Engineer: What surface does this 81-residue minibinder cover on its target, a bacterial nucleotidyltransferase?

Target: MITQQQIDIIKNFLIKNLDVDVIYLFGSSVKNTMREDSDIDIAFLSEKSVDPFDLFLLSQKLADLVGREVDLIDIKKATTVFQTQIISTGIVIYSRDEKKRAIFEMITYKSYARLNEEREEILDKIKESGSIYAK

Starting binder: MSFLSEFLSPEEREAYLNFARKMAKYMVENGLGRKDMERLVDKAARKFRKYLAFSYPDGATEAILEWLKEEIYEAYDELAQ

Analyst: It covers a hydrophobic patch around target Pro52, Phe53 and Phe56, another around Ile73 and Phe82, and an acidic stretch including Asp39, Asp41, Glu69 and Asp71. The binder's second and third helices supply the contacts. All structures and outcomes here are computed, not measured.

Engineer: Take the best design so far as the parent, beginning with that sequence. Would the F19M variant bind better or worse?

Analyst: Far worse, by prediction. Phe19, on the binder's second helix, rests against target Pro52, Phe53 and Phe56, whereas methionine keeps only Pro52. New salt bridges, from binder Lys22 to target Asp54 and binder Lys47 to target Asp39, apparently cannot replace the packing between aromatic rings. The parent stays.

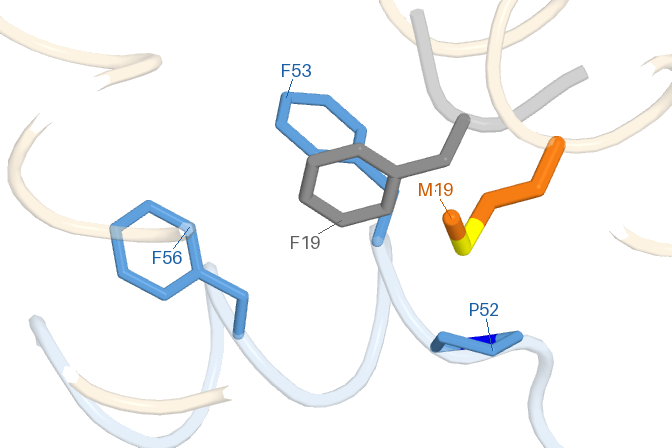
F19M beside target Pro52, Phe53 and Phe56, with the old side chain gray, the new one orange and target residues blue. Each close-up shows one of several predicted models, with close polar atoms joined by dashes; the text counts only contacts that most of the models share.

Engineer: Suppose L40V+F54I is introduced. What happens to binding?

Analyst: It is predicted to weaken greatly, so neither substitution is kept. Both lie on the third helix. Binder Leu40 sits against target Phe56, which the shorter valine only grazes. Binder Phe54 meets target Phe82 and Gln85, while isoleucine retains only Phe82, and binder Tyr51 also loses target Ile73. Packing thins at both patches, so the blame cannot be assigned to either substitution alone.

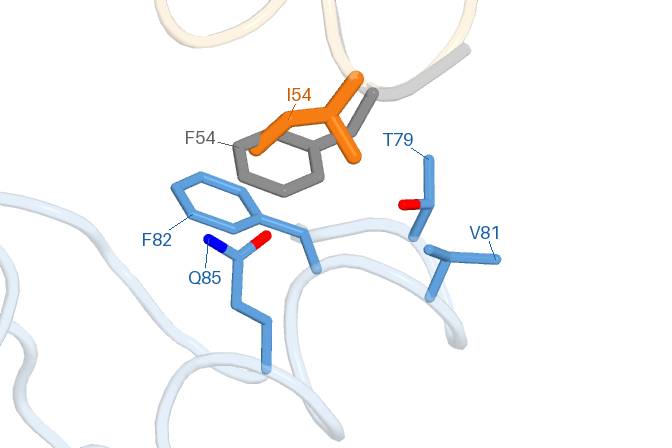
F54I with target Thr79, Val81, Phe82 and Gln85.

Engineer: Is the binder worse than the parent after R46N?

Analyst: No, its predicted binding is about the same. Binder Arg46, on the third helix, forms a salt bridge with target Asp39, while asparagine makes no lasting contact. Binder Lys47 also loses its bridge to target Glu69. These charge pairs seem dispensable, perhaps because water competes for them. The parent stays.

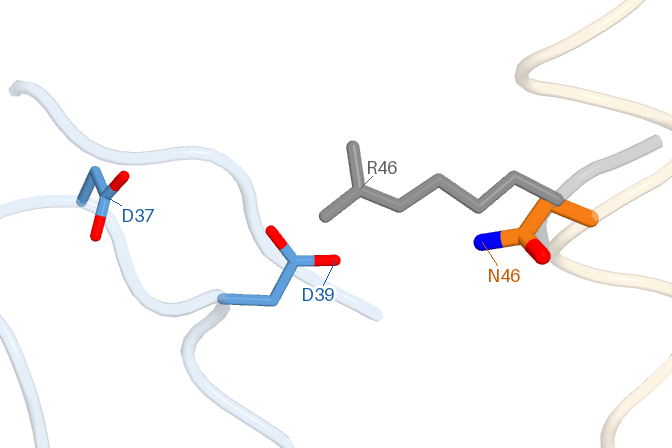
R46N with target Asp37 and Asp39.

Engineer: Is L40K a gain or a loss for binding?

Analyst: A large predicted loss, so leucine stays. Binder Leu40 lies against target Phe56, but with lysine the binder cannot be placed reliably, leaving no new contacts to interpret. A plausible cause is the cost of burying a charge against a hydrophobic patch.

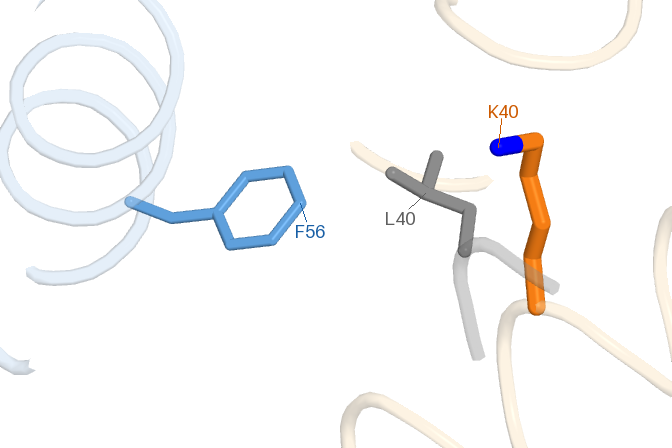
L40K with target Phe56.

Engineer: In what direction, if any, would A15V+F54Y move binding?

Analyst: Upward, in the prediction. On the second helix, binder Ala15 has no lasting contact, while valine just brushes target Pro52. Binder Tyr54 keeps the aromatic ring and its contacts with target Phe82 and Gln85, adding a hydroxyl. Either substitution might improve the fit, but such similar contacts do not settle why. This variant becomes the parent.

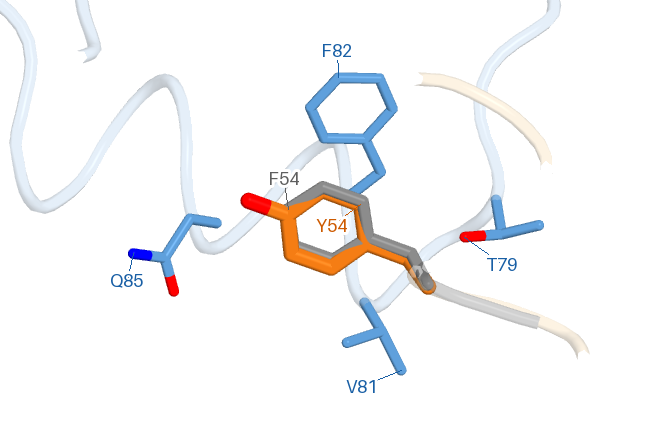
F54Y with target Thr79, Val81, Phe82 and Gln85.

Engineer: Label K22A+S55P as gain, loss or neutral.

Analyst: A predicted loss. Binder Lys22, on the second helix, pairs with target Asp51 and leans on Phe53; alanine keeps only Phe53. On the third helix, Pro55 sits more fully against target Thr79 than serine does, but proline can strain a helix. The missing salt bridge, the proline or both could be responsible. Neither substitution is kept.

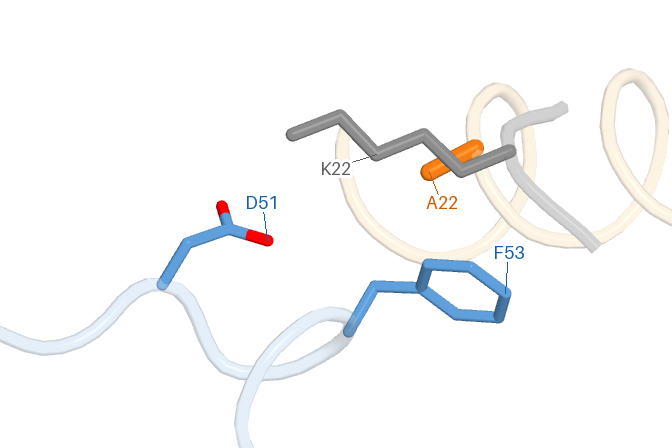
K22A with target Asp51 and Phe53.

Engineer: Would L40S+K43R bind better or worse than the parent?

Analyst: Worse, as modelled. Small, polar Ser40 gives up leucine's contact with target Phe56. One helical turn along, Arg43 preserves lysine's salt bridge to target Glu69 but loses the hydrogen bond to Gln60. Binder Tyr51 also leaves target Ile73 and trades its hydrogen bond from the backbone of Asp74 to that of Lys77. Uncovering Phe56 is a plausible cause, though it is not isolated here. The parent stays.

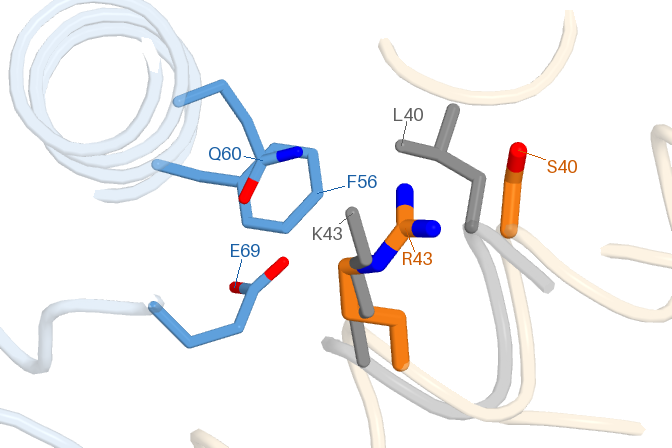
L40S+K43R with target Phe56, Gln60 and Glu69.

Engineer: Suppose F19I is introduced. What happens?

Analyst: Binding is expected to weaken sharply, so phenylalanine stays. Like methionine, isoleucine holds target Pro52 but loses Phe53 and Phe56. Binder Met23 comes away from Phe56 too, while binder Lys22 gains a bridge to target Asp54. Together, these variants suggest that hydrophobicity alone is insufficient at position 19, and that the broad, flat ring matters.

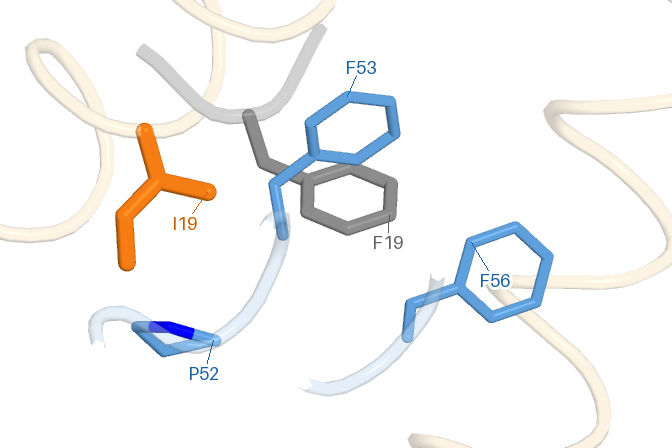
F19I with target Pro52, Phe53 and Phe56.

Engineer: Is the binder worse after M23F+K50Q?

Analyst: Yes, its predicted binding is far worse. On the second helix, Phe23 touches target Phe53 and Phe56 just as methionine does. On the third, Gln50 touches target Phe82 but lacks lysine's salt bridges to Asp41 and Asp71. The lost charge may matter, or the rigid ring may fit less comfortably than flexible methionine; this pair cannot separate them. Both are dropped.

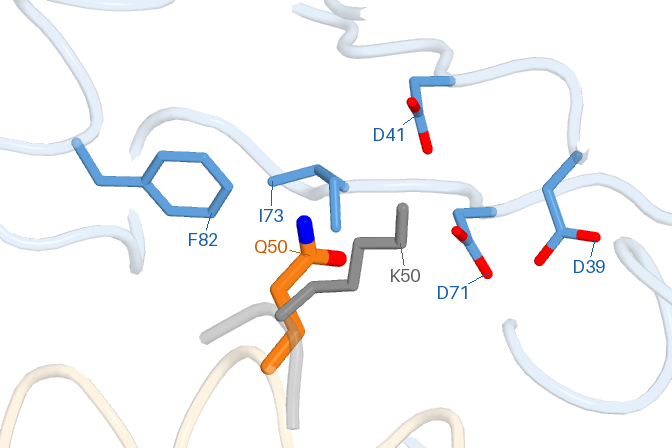
K50Q with target Asp39, Asp41, Asp71, Ile73 and Phe82.

Engineer: Is K47T a gain or a loss, in your view?

Analyst: A predicted gain. Binder Lys47, on the third helix, touches target Phe56, hydrogen-bonds to the Val70 backbone and pairs with Asp71. Threonine simply hydrogen-bonds to Asp71. Meanwhile, binder Lys43 leaves target Glu69 to take over the Val70 and Asp71 interactions, and binder Lys50 gains contact with target Phe82. The shorter, neutral side chain may relieve crowding among the lysines. K47T joins A15V+F54Y in the parent.

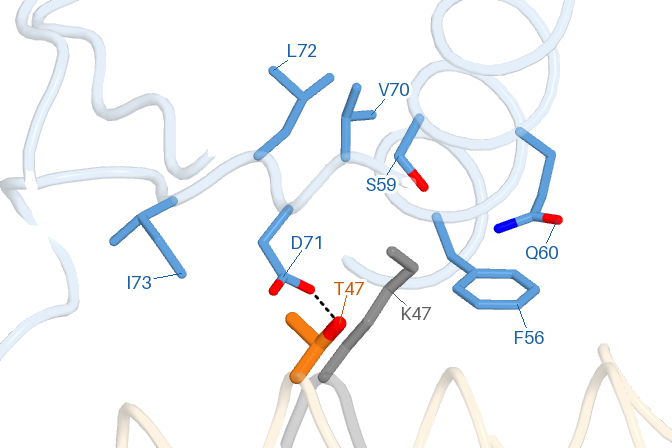
K47T with target Phe56, Ser59, Gln60, Val70, Asp71, Leu72 and Ile73.

Engineer: Which way, if any, would A53I+E71K move binding?

Analyst: Predicted binding stays put, as does the parent. Binder positions 53 and 71, on the third and fourth helices, make no lasting target contact before or after. That probably explains why added bulk and a reversed charge are tolerated.

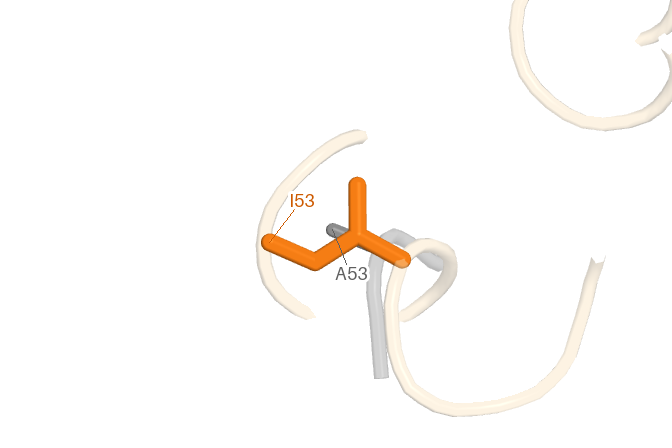
A53I, with no target residue close enough to be drawn.

Engineer: Label K43N as gain, loss or neutral.

Analyst: Neutral, by prediction. Binder Lys43 bridges to target Asp39 and Asp71 and bonds to the Val70 backbone. Asparagine instead hydrogen-bonds to target Gln60 and Glu69, keeping the Phe56 contact. Binder Arg46 now reaches target Asp39, Asp71 and the Val70 backbone, so a neighbor appears to compensate. The parent keeps lysine.

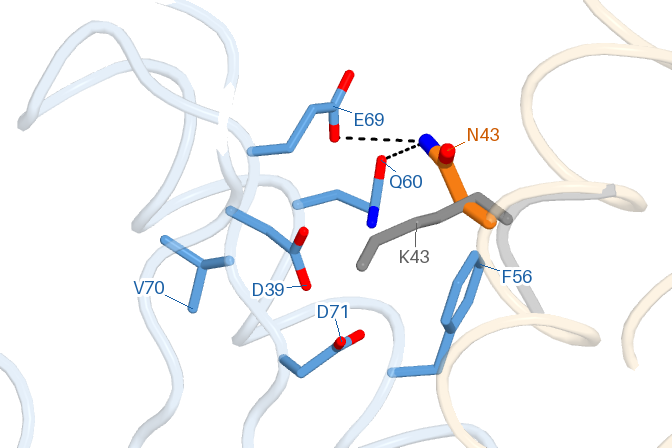
K43N with target Asp39, Phe56, Gln60, Glu69, Val70 and Asp71.

Engineer: Would L4V+S55A bind better or worse?

Analyst: Neither; the prediction is about the same. Binder position 4, on the first helix, stays clear of the interface, and Ala55 only skims target Thr79, as serine does. The serine hydroxyl seems to contribute little. The parent is unchanged.

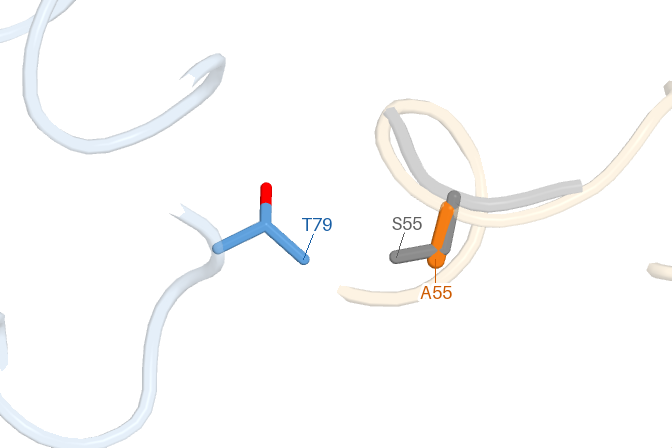
S55A with target Thr79.

Engineer: Suppose K50M is introduced. What happens to binding?

Analyst: Little change is predicted. Binder Lys50 loses its bridges to target Asp41 and Asp71, and binder Thr47 loses its hydrogen bond to Asp71. Methionine still touches target Asp71 and Phe82 and adds target Phe26 and Ile73, so nonpolar packing may offset the polar losses. Charge at this position therefore looks replaceable, which cautions against blaming it alone for M23F+K50Q. The parent keeps lysine.

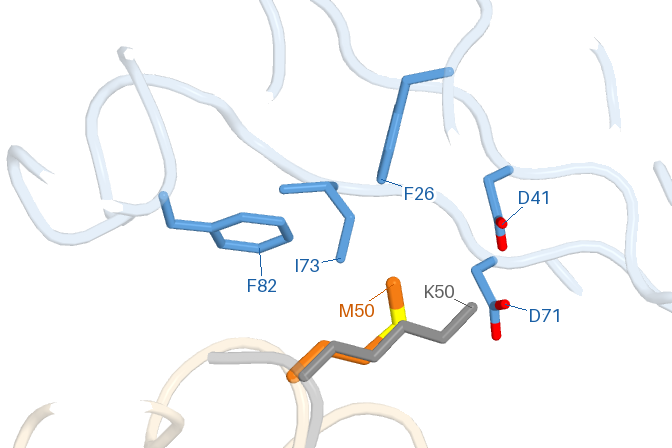
K50M with target Phe26, Asp41, Asp71, Ile73 and Phe82.

Engineer: Is the binder worse after S5N+A45Q?

Analyst: No, its computed binding is about the same. Binder positions 5 and 45, on the first and third helices, have no stable target contact in either form, so the new amides probably face water. Neither is carried forward.

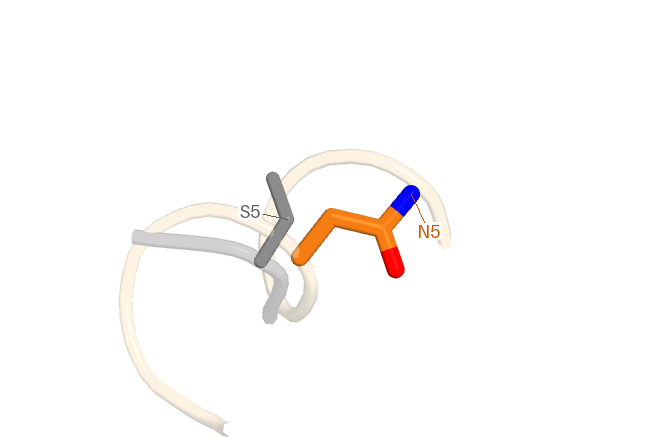
S5N, with no target residue close enough to be drawn.

Engineer: Is Y26H a gain or a loss?

Analyst: A wash, in the prediction. Binder Tyr26, on the second helix, lies against target Phe53 and Leu57, and histidine keeps both contacts. A smaller, more polar ring seems sufficient here. The parent stays.

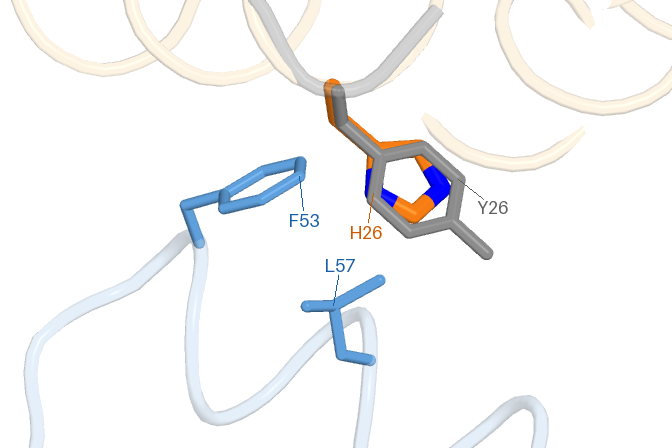
Y26H with target Phe53 and Leu57.

Engineer: Which design comes out best overall?

Analyst: The one carrying A15V+K47T+F54Y. It is predicted to bind better than the start, and its interface is modelled with confidence.

Final binder: MSFLSEFLSPEEREVYLNFARKMAKYMVENGLGRKDMERLVDKAARTFRKYLAYSYPDGATEAILEWLKEEIYEAYDELAQ

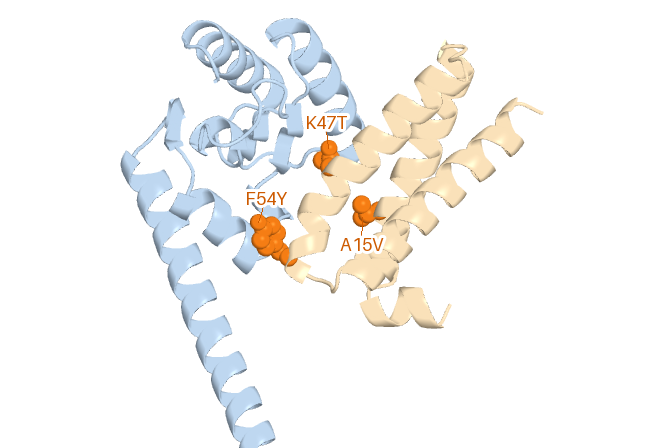
The whole final complex, with the target pale blue, the binder pale orange and the side chains that differ from the start as orange spheres.

Engineer: What does this target want from a binder?

Analyst: The predictions favor close hydrophobic coverage of target Pro52, Phe53 and Phe56. That means phenylalanine at binder position 19 and leucine at 40, supported by Met23 and a ring at 26, either tyrosine or histidine, with Lys22 pairing with target Asp51. Around target Phe82, they favor binder Tyr51 and an aromatic residue at 54, although the gain with Tyr54 is inseparable from Val15.

Facing the acidic stretch, they favor short, polar threonine over lysine at binder position 47. The lysines at 43 and 50 supply salt bridges, but Asn43 or Met50 serves about equally through other contacts.

They disfavor methionine or isoleucine at 19 and lysine at 40. Smaller residues at 40 and the pairs K22A+S55P and M23F+K50Q are also best avoided, though that evidence comes from combined substitutions. Extra salt bridges do not appear to make up for lost aromatic packing.